# Mutations in a nanobody designed against CsgC

The target was the curli assembly protein CsgC.

Target sequence: MHTLLLLAALSNQITFTTTQQGDIYTVIPQVTLNEPCVCQVQILSVRDGVGGQSHTQQKQTLSLPANQPIELSRLSVNISSEDSVKIIVTVSDGQSLHLSQQWPPSAQ

Starting nanobody, numbered sequentially along the chain: EVQLVESGGGLVQPGRSLTLSCAASGFTVSDYAMGWYRQAPGKQRELVAAIVDENEVYADSVKGRFTISRDNAKNSIYLQMNSLRPEDTALYYCAALDDDIDDWYWGQGTQVTVSS

Backbone model:
């Protein structure tokens, strides 16, 4: 008798590595894919502060390999007690792949 | 007008080699993300190999056997396929992408059949 092992494929996902020193956060978005792609990566940073809201956007087309985490960017942000920052990362191939994830993670 | 024209497909025996060519017009291949995709009957289209700027990527199933290249003088990309296997049988497409992820350009495809 053989046991059928259902190997769960790793989900296509965006993850973040975060380190903090004082008010300075280093945020590193990474993507892990089941298959390679030619993908557009967008990184939108939104800051809400005393003077209102501001944002920046980065967009780049990359060839991304499969089955390993790939660092998409390295972001250094200063977040004081009076500010908040949200970073939204999307990865899309314009076909069937569309990933979106935010930092800090939202509550479930 | 953007056009991509593939050639070089055919019927080959397992273990043999083929070179696919994609001639581009209406744009410069070095300015676009360029790739080879394939679709076998009953399967989803998959990326085989791509070159973006100077970076190449390959599907795991073809690493070490297939090589993508770009010839800017001929405004073309190529796929060298060595050690062909029956599972490489598919319709192979050349594809190009500009800055807008919704603006993919596709060729008509060239058939590769690996069979004894």
């Amino acid at each position: 008798m053989h046991t059928l092992l259902l190997l769960a494929a790793l989900s296509n996902q965006i993850t973040f590595t975060t380190t903090q020193q004082g008010d300075i956060y280093t945020v590193i978005p990474q993507v892990t894919l089941n298959e390679p792609c030619v993908c557009q990566v967008q990184i939108l940073s939104v800051r809400d502060g005393v003077g209102g809201q501001s944002h920046t956007q980065q967009k780049q087309t990359l060839s991304l390999p499969a089955n390993q985490p790939i660092e998409l960017s390295r972001l250094s942000v200063n977040i004081s007690s009076e500010d908040s920052v949200k970073i939204i990362v999307t990865v899309s191939d314009g076909q069937s792949l569309h990933l979106s994830q935010q930092w800090p993670p939202s509550a479930q | 007008e953007v056009q991509l024209v593939e050639s070089g497909g055919g019927l080959v025996q397992p273990g043999r080699s083929l070179t696919l060519s994609c001639a581009a017009s209406g744009f410069t291949v070095s300015d676009y993300a360029m790739g080879w995709y394939r679709q076998a009957p009953g399967k989803q289209r998959e990326l085989v190999a791509a070159i973006v700027d100077e970076n190449e990527v390959y599907a795991d199933s073809v690493k070490g056997r297939f090589t993508i290249s770009r010839d800017n003088a001929k405004n073309s990309i190529y796929l060298q396929m060595n050690s062909l296997r029956p599972e490489d049988t598919a319709l192979y497409y050349c594809a190009a992408l500009d800055d807008d992820i919704d603006d993919w350009y596709w060729g008509q495809g060239t058939q590769v059949t690996v069979s004894s």

All structures and changes in binding were computed predictions rather than measurements.

## Round 1: Asn55 to Pro, Ile101 to Thr, Trp104 to Tyr

In the starting binder, Asn55 of CDR2 made a backbone hydrogen bond to target Ser63. In CDR3, Ile101 lay against target Cys39, Gln40 and Ser92 through Gly94, while Trp104 covered target Val38 and hydrogen-bonded to the backbone of target Asp93. With these mutations, predicted binding came out far weaker than for the start, which remained the incumbent. No reliable pose emerged. Proline lacks a backbone NH and both other replacements are smaller, so any of them could have contributed.

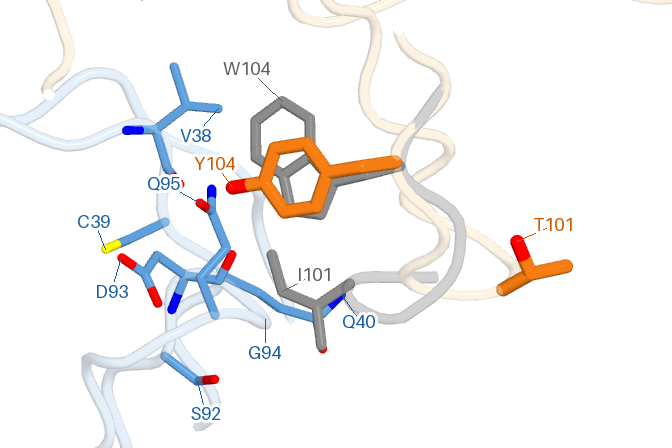
Ile101 to Thr and Trp104 to Tyr on the earlier pose near target Val38, Gln40 and Asp93, with old side chains gray, new ones orange and target residues blue. Throughout, dashed lines are the polar contacts of just the one model drawn; the text goes by what most predictions agree on, which may be fewer bonds.

## Round 2: Val57 to Ile, Tyr58 to Leu, Trp104 to Pro

In CDR2, Val57 contacted target Ser63, Leu64 and Pro65, and Tyr58 grazed target Pro36; Trp104 bridged target Val38 and Asp93. Judged against the incumbent, the mutations conferred greatly diminished predicted binding. The variant could not be placed with confidence. Proline offers neither the broad face nor the hydrogen-bond donor of tryptophan, although its effect was not isolated.

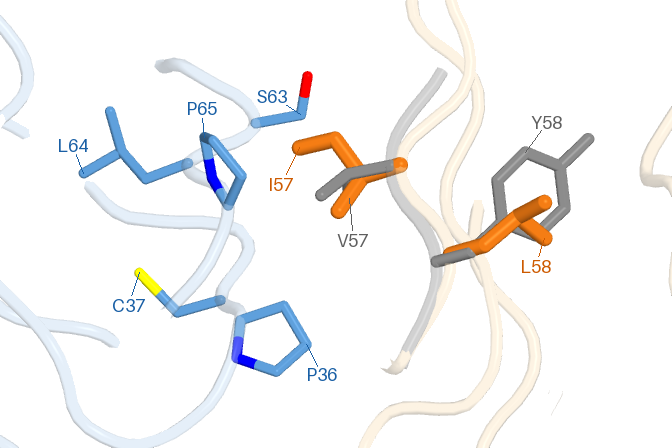
Val57 to Ile and Tyr58 to Leu on the earlier pose near target Pro36, Ser63 and Pro65.

## Round 3: Glu54 to Asp, Asp98 to Gln

Neither Glu54 in CDR2 nor Asp98 in CDR3 touched the target consistently. The variant was predicted to bind more strongly than the incumbent, and replaced it. The new residues also lacked steady partners, so contacts did not explain the gain.

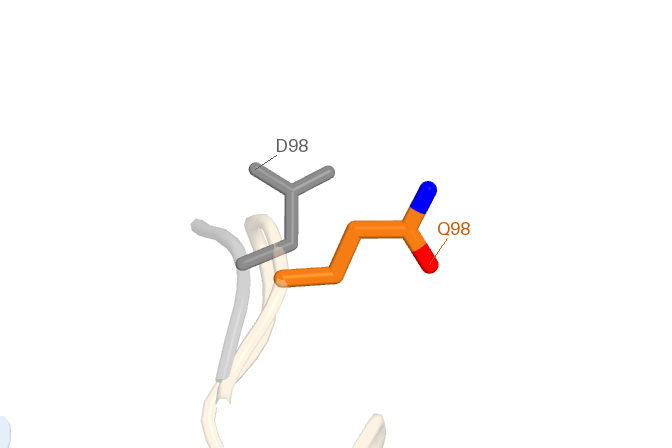
Asp98 to Gln, with no target residue close enough to draw.

## Round 4: Asn55 to Ser, Tyr58 to Val, Ile101 to Arg

Binder Asn55 bonded to target Ser63, Tyr58 brushed target Pro36, and Ile101 occupied the target patch around Gln40 and Gly94. With these mutations, modelled binding came out much weaker than for the incumbent. Ser55 added a hydrogen bond to target Ser63, and Val58 remained peripheral. Arg101 made a backbone hydrogen bond to target Gln40 but lost the isoleucine's packing. Elsewhere, binder Leu97 reached target Gln40 and Asp99 bonded to target Thr61. The added contacts may have been unable to compensate for the lost packing.

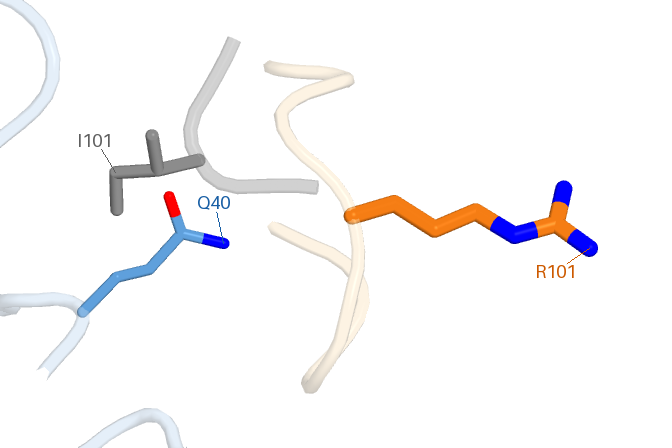
Ile101 to Arg beside target Gln40, with the old binder laid onto the new pose.

## Round 5: Val57 to Ile

In the incumbent, Val57 rested against target Pro36, Ser63 and Pro65. Judged against that design, isoleucine conferred diminished predicted binding. It retained target Ser63 but exchanged both prolines for Cys37 and Leu64, suggesting that even one extra carbon shifted the fit.

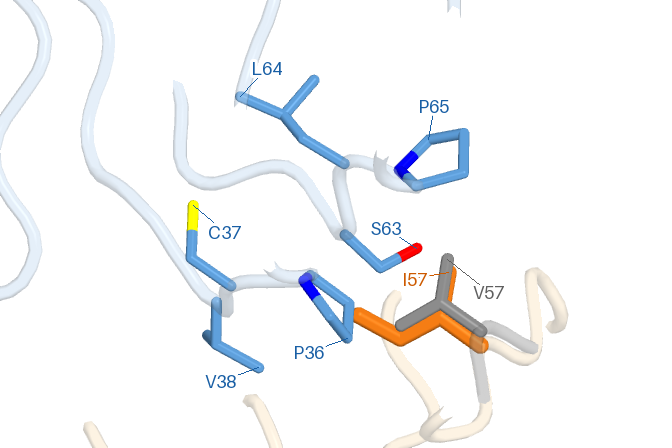
Val57 to Ile among target Pro36, Cys37, Ser63, Leu64 and Pro65.

## Round 6: Thr28 to Ala, Asp102 to Leu, Asp103 to Glu

Thr28 in CDR1 and Asp103 in CDR3 had no stable target contacts, and Asp102 only skimmed target Gly94. The variant was predicted to bind more strongly than the incumbent, and all three mutations were carried forward.

Ala28 and Glu103 found no steady partners, whereas Leu102 settled against target Gln40, Asp93 and Gly94. Target Gln95 gained contact with binder Trp104 and took binder Tyr37 as a hydrogen-bond partner in place of Arg45. Binder Asp99 bonded to target Thr61, while Ile101 withdrew from target Gln40 and Ser92. Leucine plausibly added nonpolar packing and removed a negative charge near target Asp93, but this round alone could not apportion the gain.

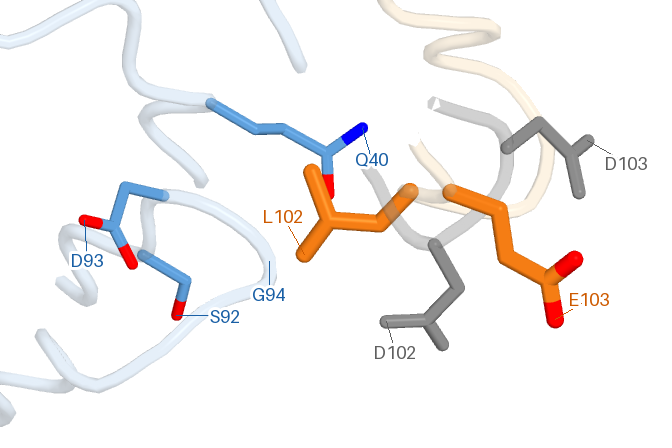
Asp102 to Leu and Asp103 to Glu, with target Gln40, Asp93 and Gly94.

## Round 7: Leu97 to Trp, Asp99 to Thr, Trp104 to Tyr

Within CDR3, Leu97 lightly touched target Val38 and Thr61, Asp99 bonded to target Gln40 and Thr61, and Trp104 engaged target Val38, Asp93 and Gln95. With these mutations, computed binding came out far weaker than for the incumbent. No dependable complex was obtained, leaving crowding at position 97 and lost contacts at the other two as possibilities.

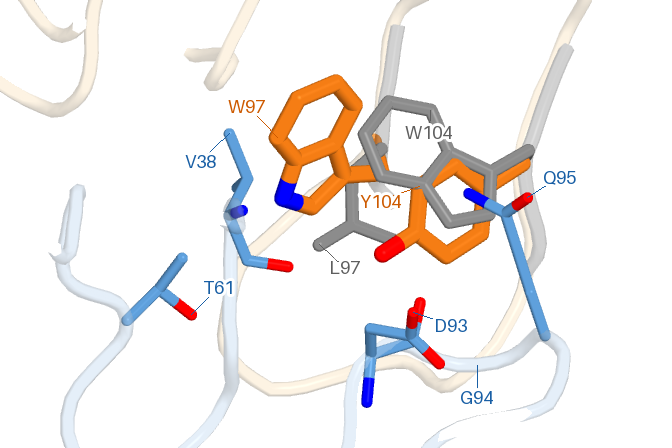
Trp104 to Tyr and Leu97 to Trp on the earlier pose near target Val38, Thr61 and Gln95.

## Round 8: Glu56 to Thr, Leu102 to Asp, Trp104 to Tyr

Glu56 in CDR2 scarcely reached target Ser63, whereas Leu102 and Trp104 together covered target Val38, Gln40 and Asp93 through Gln95. Judged against the incumbent, the combination conferred sharply diminished predicted binding. Its pose was uncertain, but removing hydrophobic surface from two nearby CDR3 positions was a plausible cause.

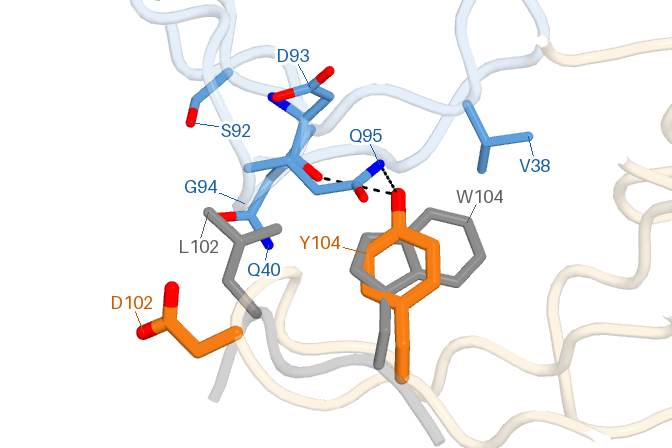
Trp104 to Tyr and Leu102 to Asp near target Val38, Gln40 and Asp93.

## Round 9: Leu102 to Val

Binder Leu102 lay across target Gln40, Asp93 and Gly94. The valine variant was predicted to bind far less strongly than the incumbent. Val102 only grazed target Gln40 and Gly94, and binder Tyr37 lost its bond to target Gln95. Hydrophobicity was apparently insufficient without leucine's reach and shape.

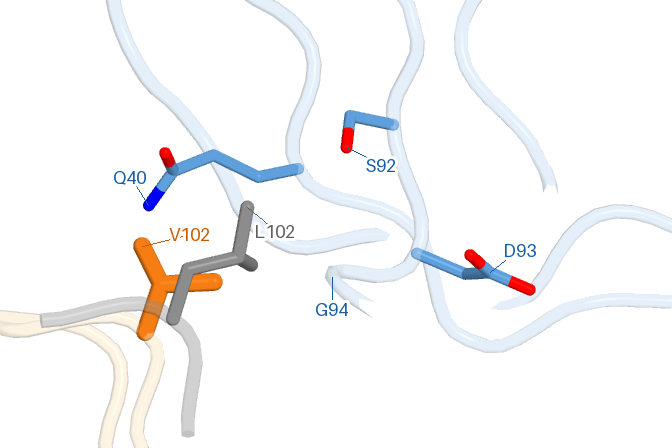
Leu102 to Val near target Gln40, Asp93 and Gly94.

## Round 10: Val52 to Trp

Val52 in CDR2 nestled against target Val38 and the strand from Thr61 to Ser63. With tryptophan there, predicted binding came out much weaker than for the incumbent. No convincing pose was found, probably because the indole ring could not fit a space suited to valine.

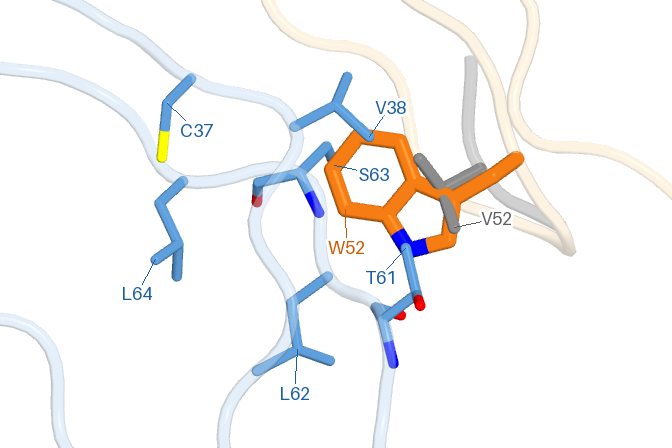
Val52 to Trp on the earlier pose near target Val38, Thr61, Leu62 and Ser63.

## Round 11: Leu102 to Gln

The incumbent's Leu102 spanned target Gln40 and the loop residues Asp93 and Gly94. Judged against it, glutamine conferred greatly diminished modelled binding. Gln102 retained only target Gln40, which also gained a hydrogen bond with binder Asp99, while target Gln95 switched from binder Tyr37 back to Arg45. A long but polar side chain seemed a poor substitute against this loop.

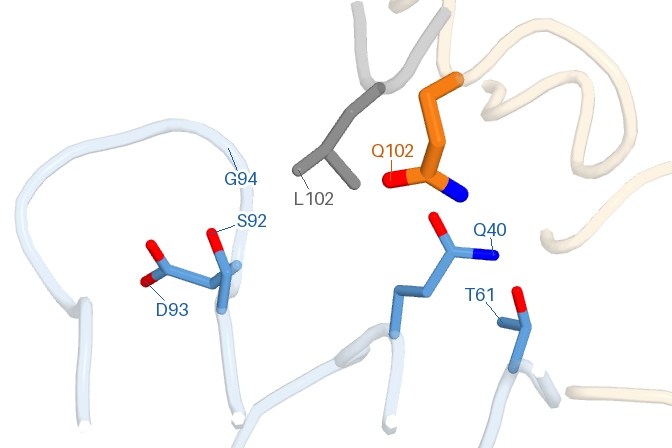
Leu102 to Gln near target Gln40, Thr61, Asp93 and Gly94.

## Round 12: Leu102 to Asp

This mutation restored the starting residue where Leu102 met target Gln40, Asp93 and Gly94. The variant was predicted to bind less strongly than the incumbent, supporting a role for leucine in round 6. Asp102 made no steady contact, and the interactions gained then by binder Tyr37, Asp99 and Trp104 disappeared. Binder Ile101, however, returned to target Gln40, Ser92 and Asp93, which may explain why aspartate cost less than valine or glutamine.

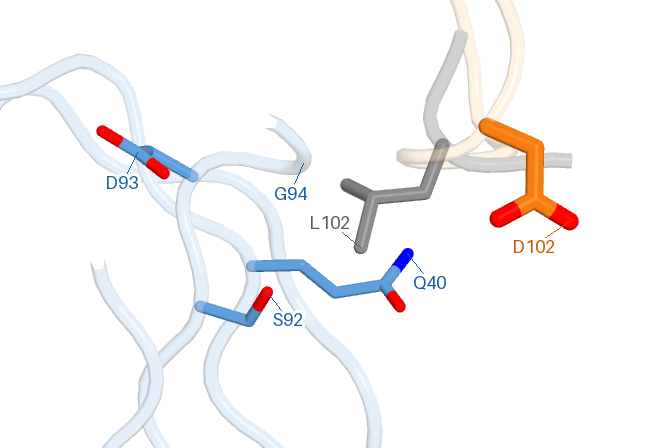
Leu102 to Asp near target Gln40, Ser92, Asp93 and Gly94.

## Round 13: Trp104 to Thr

Binder Trp104 leaned on target Val38 and Gln95 and bonded to the backbone of target Asp93. With threonine, computed binding came out far weaker than for the incumbent. The binder had no reliable placement, presumably because so short a side chain could not span those partners.

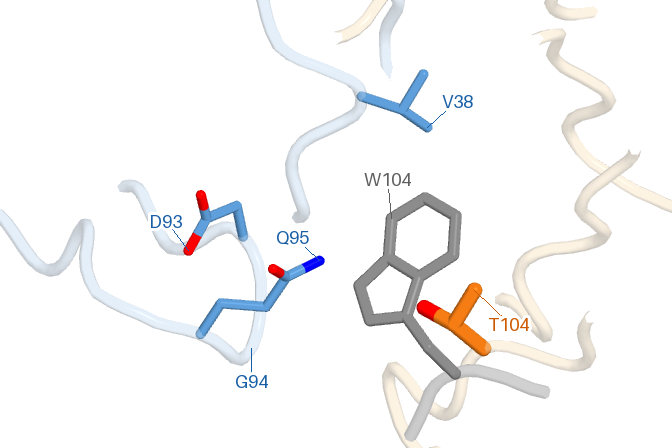
Trp104 to Thr near target Val38, Asp93 and Gln95.

## Round 14: Trp104 to Tyr

A smaller aromatic residue replaced the tryptophan that joined target Val38, Asp93 and Gln95. Judged against the incumbent, it conferred greatly diminished predicted binding. Tyr104 kept the bond to the target's Asp93 backbone, contacted target Gly94 and Gln95, and hydrogen-bonded to the latter. However, it no longer covered target Val38, and binder Tyr37 lost its bond to target Gln95. The indole's broad nonpolar face therefore seemed important beyond its hydrogen bond.

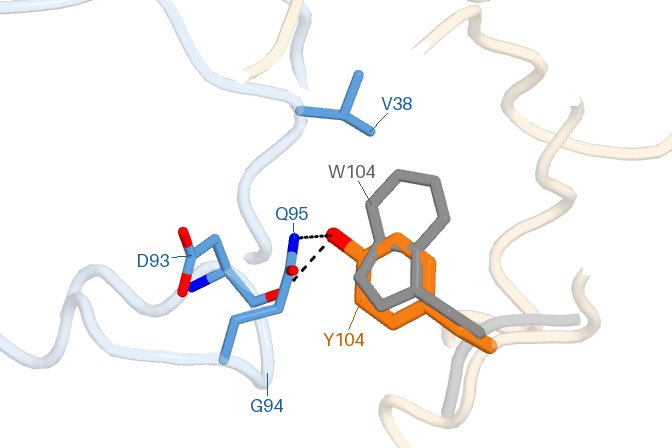
Trp104 to Tyr near target Val38, Asp93, Gly94 and Gln95.

## Round 15: Asn55 to Leu, Val57 to Ile, Asp99 to Asn

Binder Asn55 bonded to target Ser63, Val57 touched target Ser63 and Pro65, and Asp99 held target Gln40 and Thr61. The variant was predicted to bind far less strongly than the incumbent. Its contacts could not be assigned confidently. Ile57 alone had cost less in an earlier background, suggesting that at least one other mutation added to the loss.

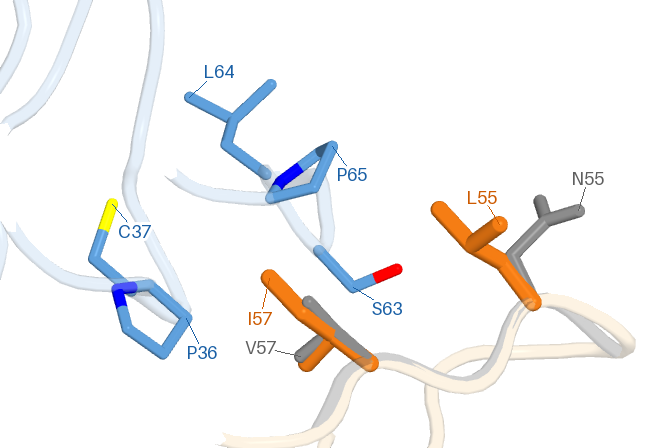
Val57 to Ile and Asn55 to Leu on the earlier pose near target Pro36, Ser63 and Pro65.

## Round 16: Asp99 to Tyr

Binder Asp99 made a backbone hydrogen bond to target Gln40, and both touched and hydrogen-bonded to target Thr61. With tyrosine, predicted binding came out weaker than for the incumbent. Tyr99 preserved these contacts except the bond to target Thr61, whose hydroxyl was probably better matched by a compact carboxylate.

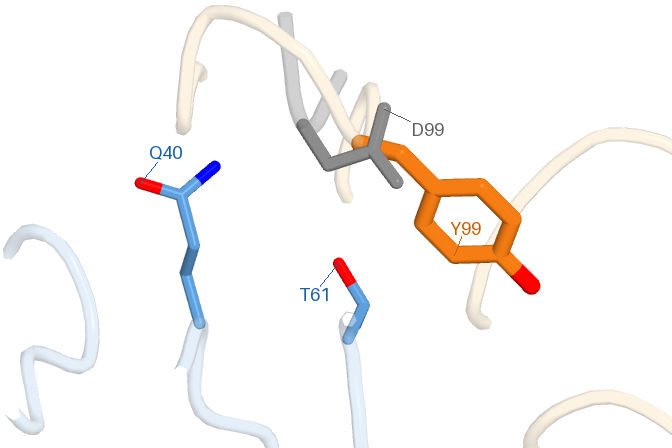
Asp99 to Tyr beside target Gln40 and Thr61.

## Round 17: Gln98 to Asp

Binder Gln98, introduced in round 3, had no consistent target partner. Judged against the incumbent, reverting it conferred improved predicted binding, and the reversion was kept. Asp98 likewise made no steady contact, leaving the gain unexplained. The result hinted that Glu54 to Asp had driven the earlier improvement, although the background had since changed.

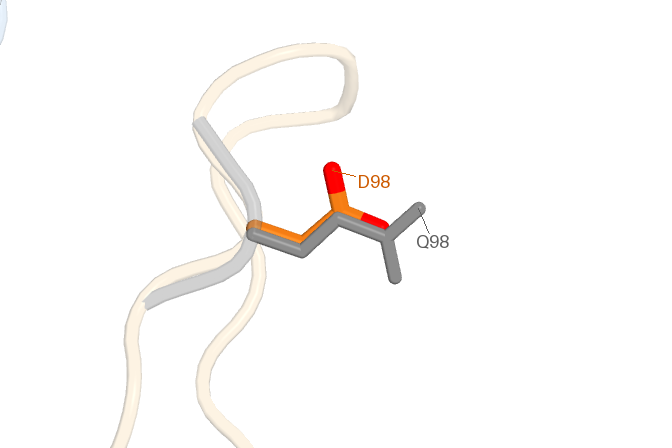
Gln98 to Asp, with no target residue near enough to show.

## Round 18: Ala33 to Val, Tyr58 to Phe

Ala33 in CDR1 just reached target Val38 and Thr61, and Tyr58 brushed target Pro36. The variant was predicted to bind less strongly than the incumbent. Phe58 remained peripheral, Val33 pressed on target Val38, and binder Leu102 gained contact with target Ser92 and Asp93. However, binder Asn55 lost its bond to target Ser63, and Val57 left target Pro65. Added bulk may have displaced CDR2, though the mutations were not tested separately.

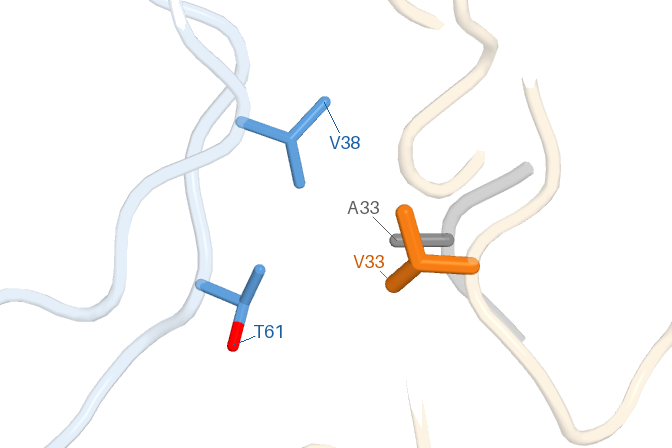
Ala33 to Val beside target Val38 and Thr61.

## The best design and the preferences of CsgC

The round 17 design was the best overall, with far stronger predicted binding than the start and a moderately confident interface. It carried Thr28 to Ala, Glu54 to Asp, Asp102 to Leu and Asp103 to Glu.

Final sequence: EVQLVESGGGLVQPGRSLTLSCAASGFAVSDYAMGWYRQAPGKQRELVAAIVDDNEVYADSVKGRFTISRDNAKNSIYLQMNSLRPEDTALYYCAALDDDILEWYWGQGTQVTVSS

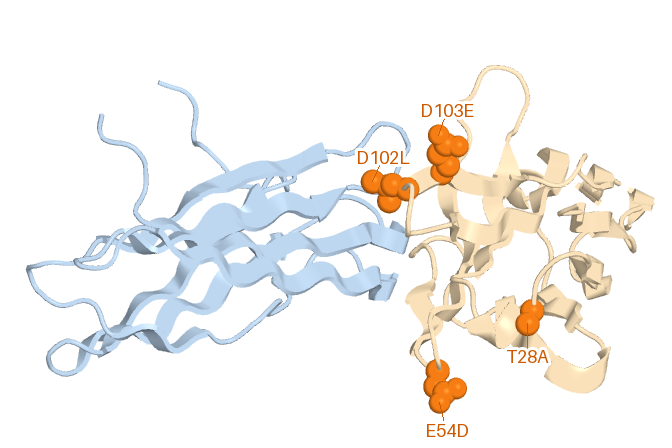
The final complex, with the target pale blue, the binder pale orange and side chains that differ from the start as orange spheres.

In CDR3, the predictions favored tryptophan at 104 to span target Val38 and the Asp93 to Gln95 loop, leucine at 102 to reach target Gln40 and Gly94, and a compact acceptor, aspartate, at 99 for target Thr61. In CDR2, they favored small nonpolar valines at 52 and 57, flanking the backbone bond from Asn55 to target Ser63. The framework completed the interface, with Leu47 on target Pro36 and Cys37, Asp60 bonded to target Asn67, and Tyr37 and Trp106 at target Gln95.

The predictions disfavored extra bulk at binder positions 52 and 57, tyrosine at 99, shorter or polar residues at 102, and smaller residues at 104. New hydrogen bonds did not rescue variants that had given up close packing.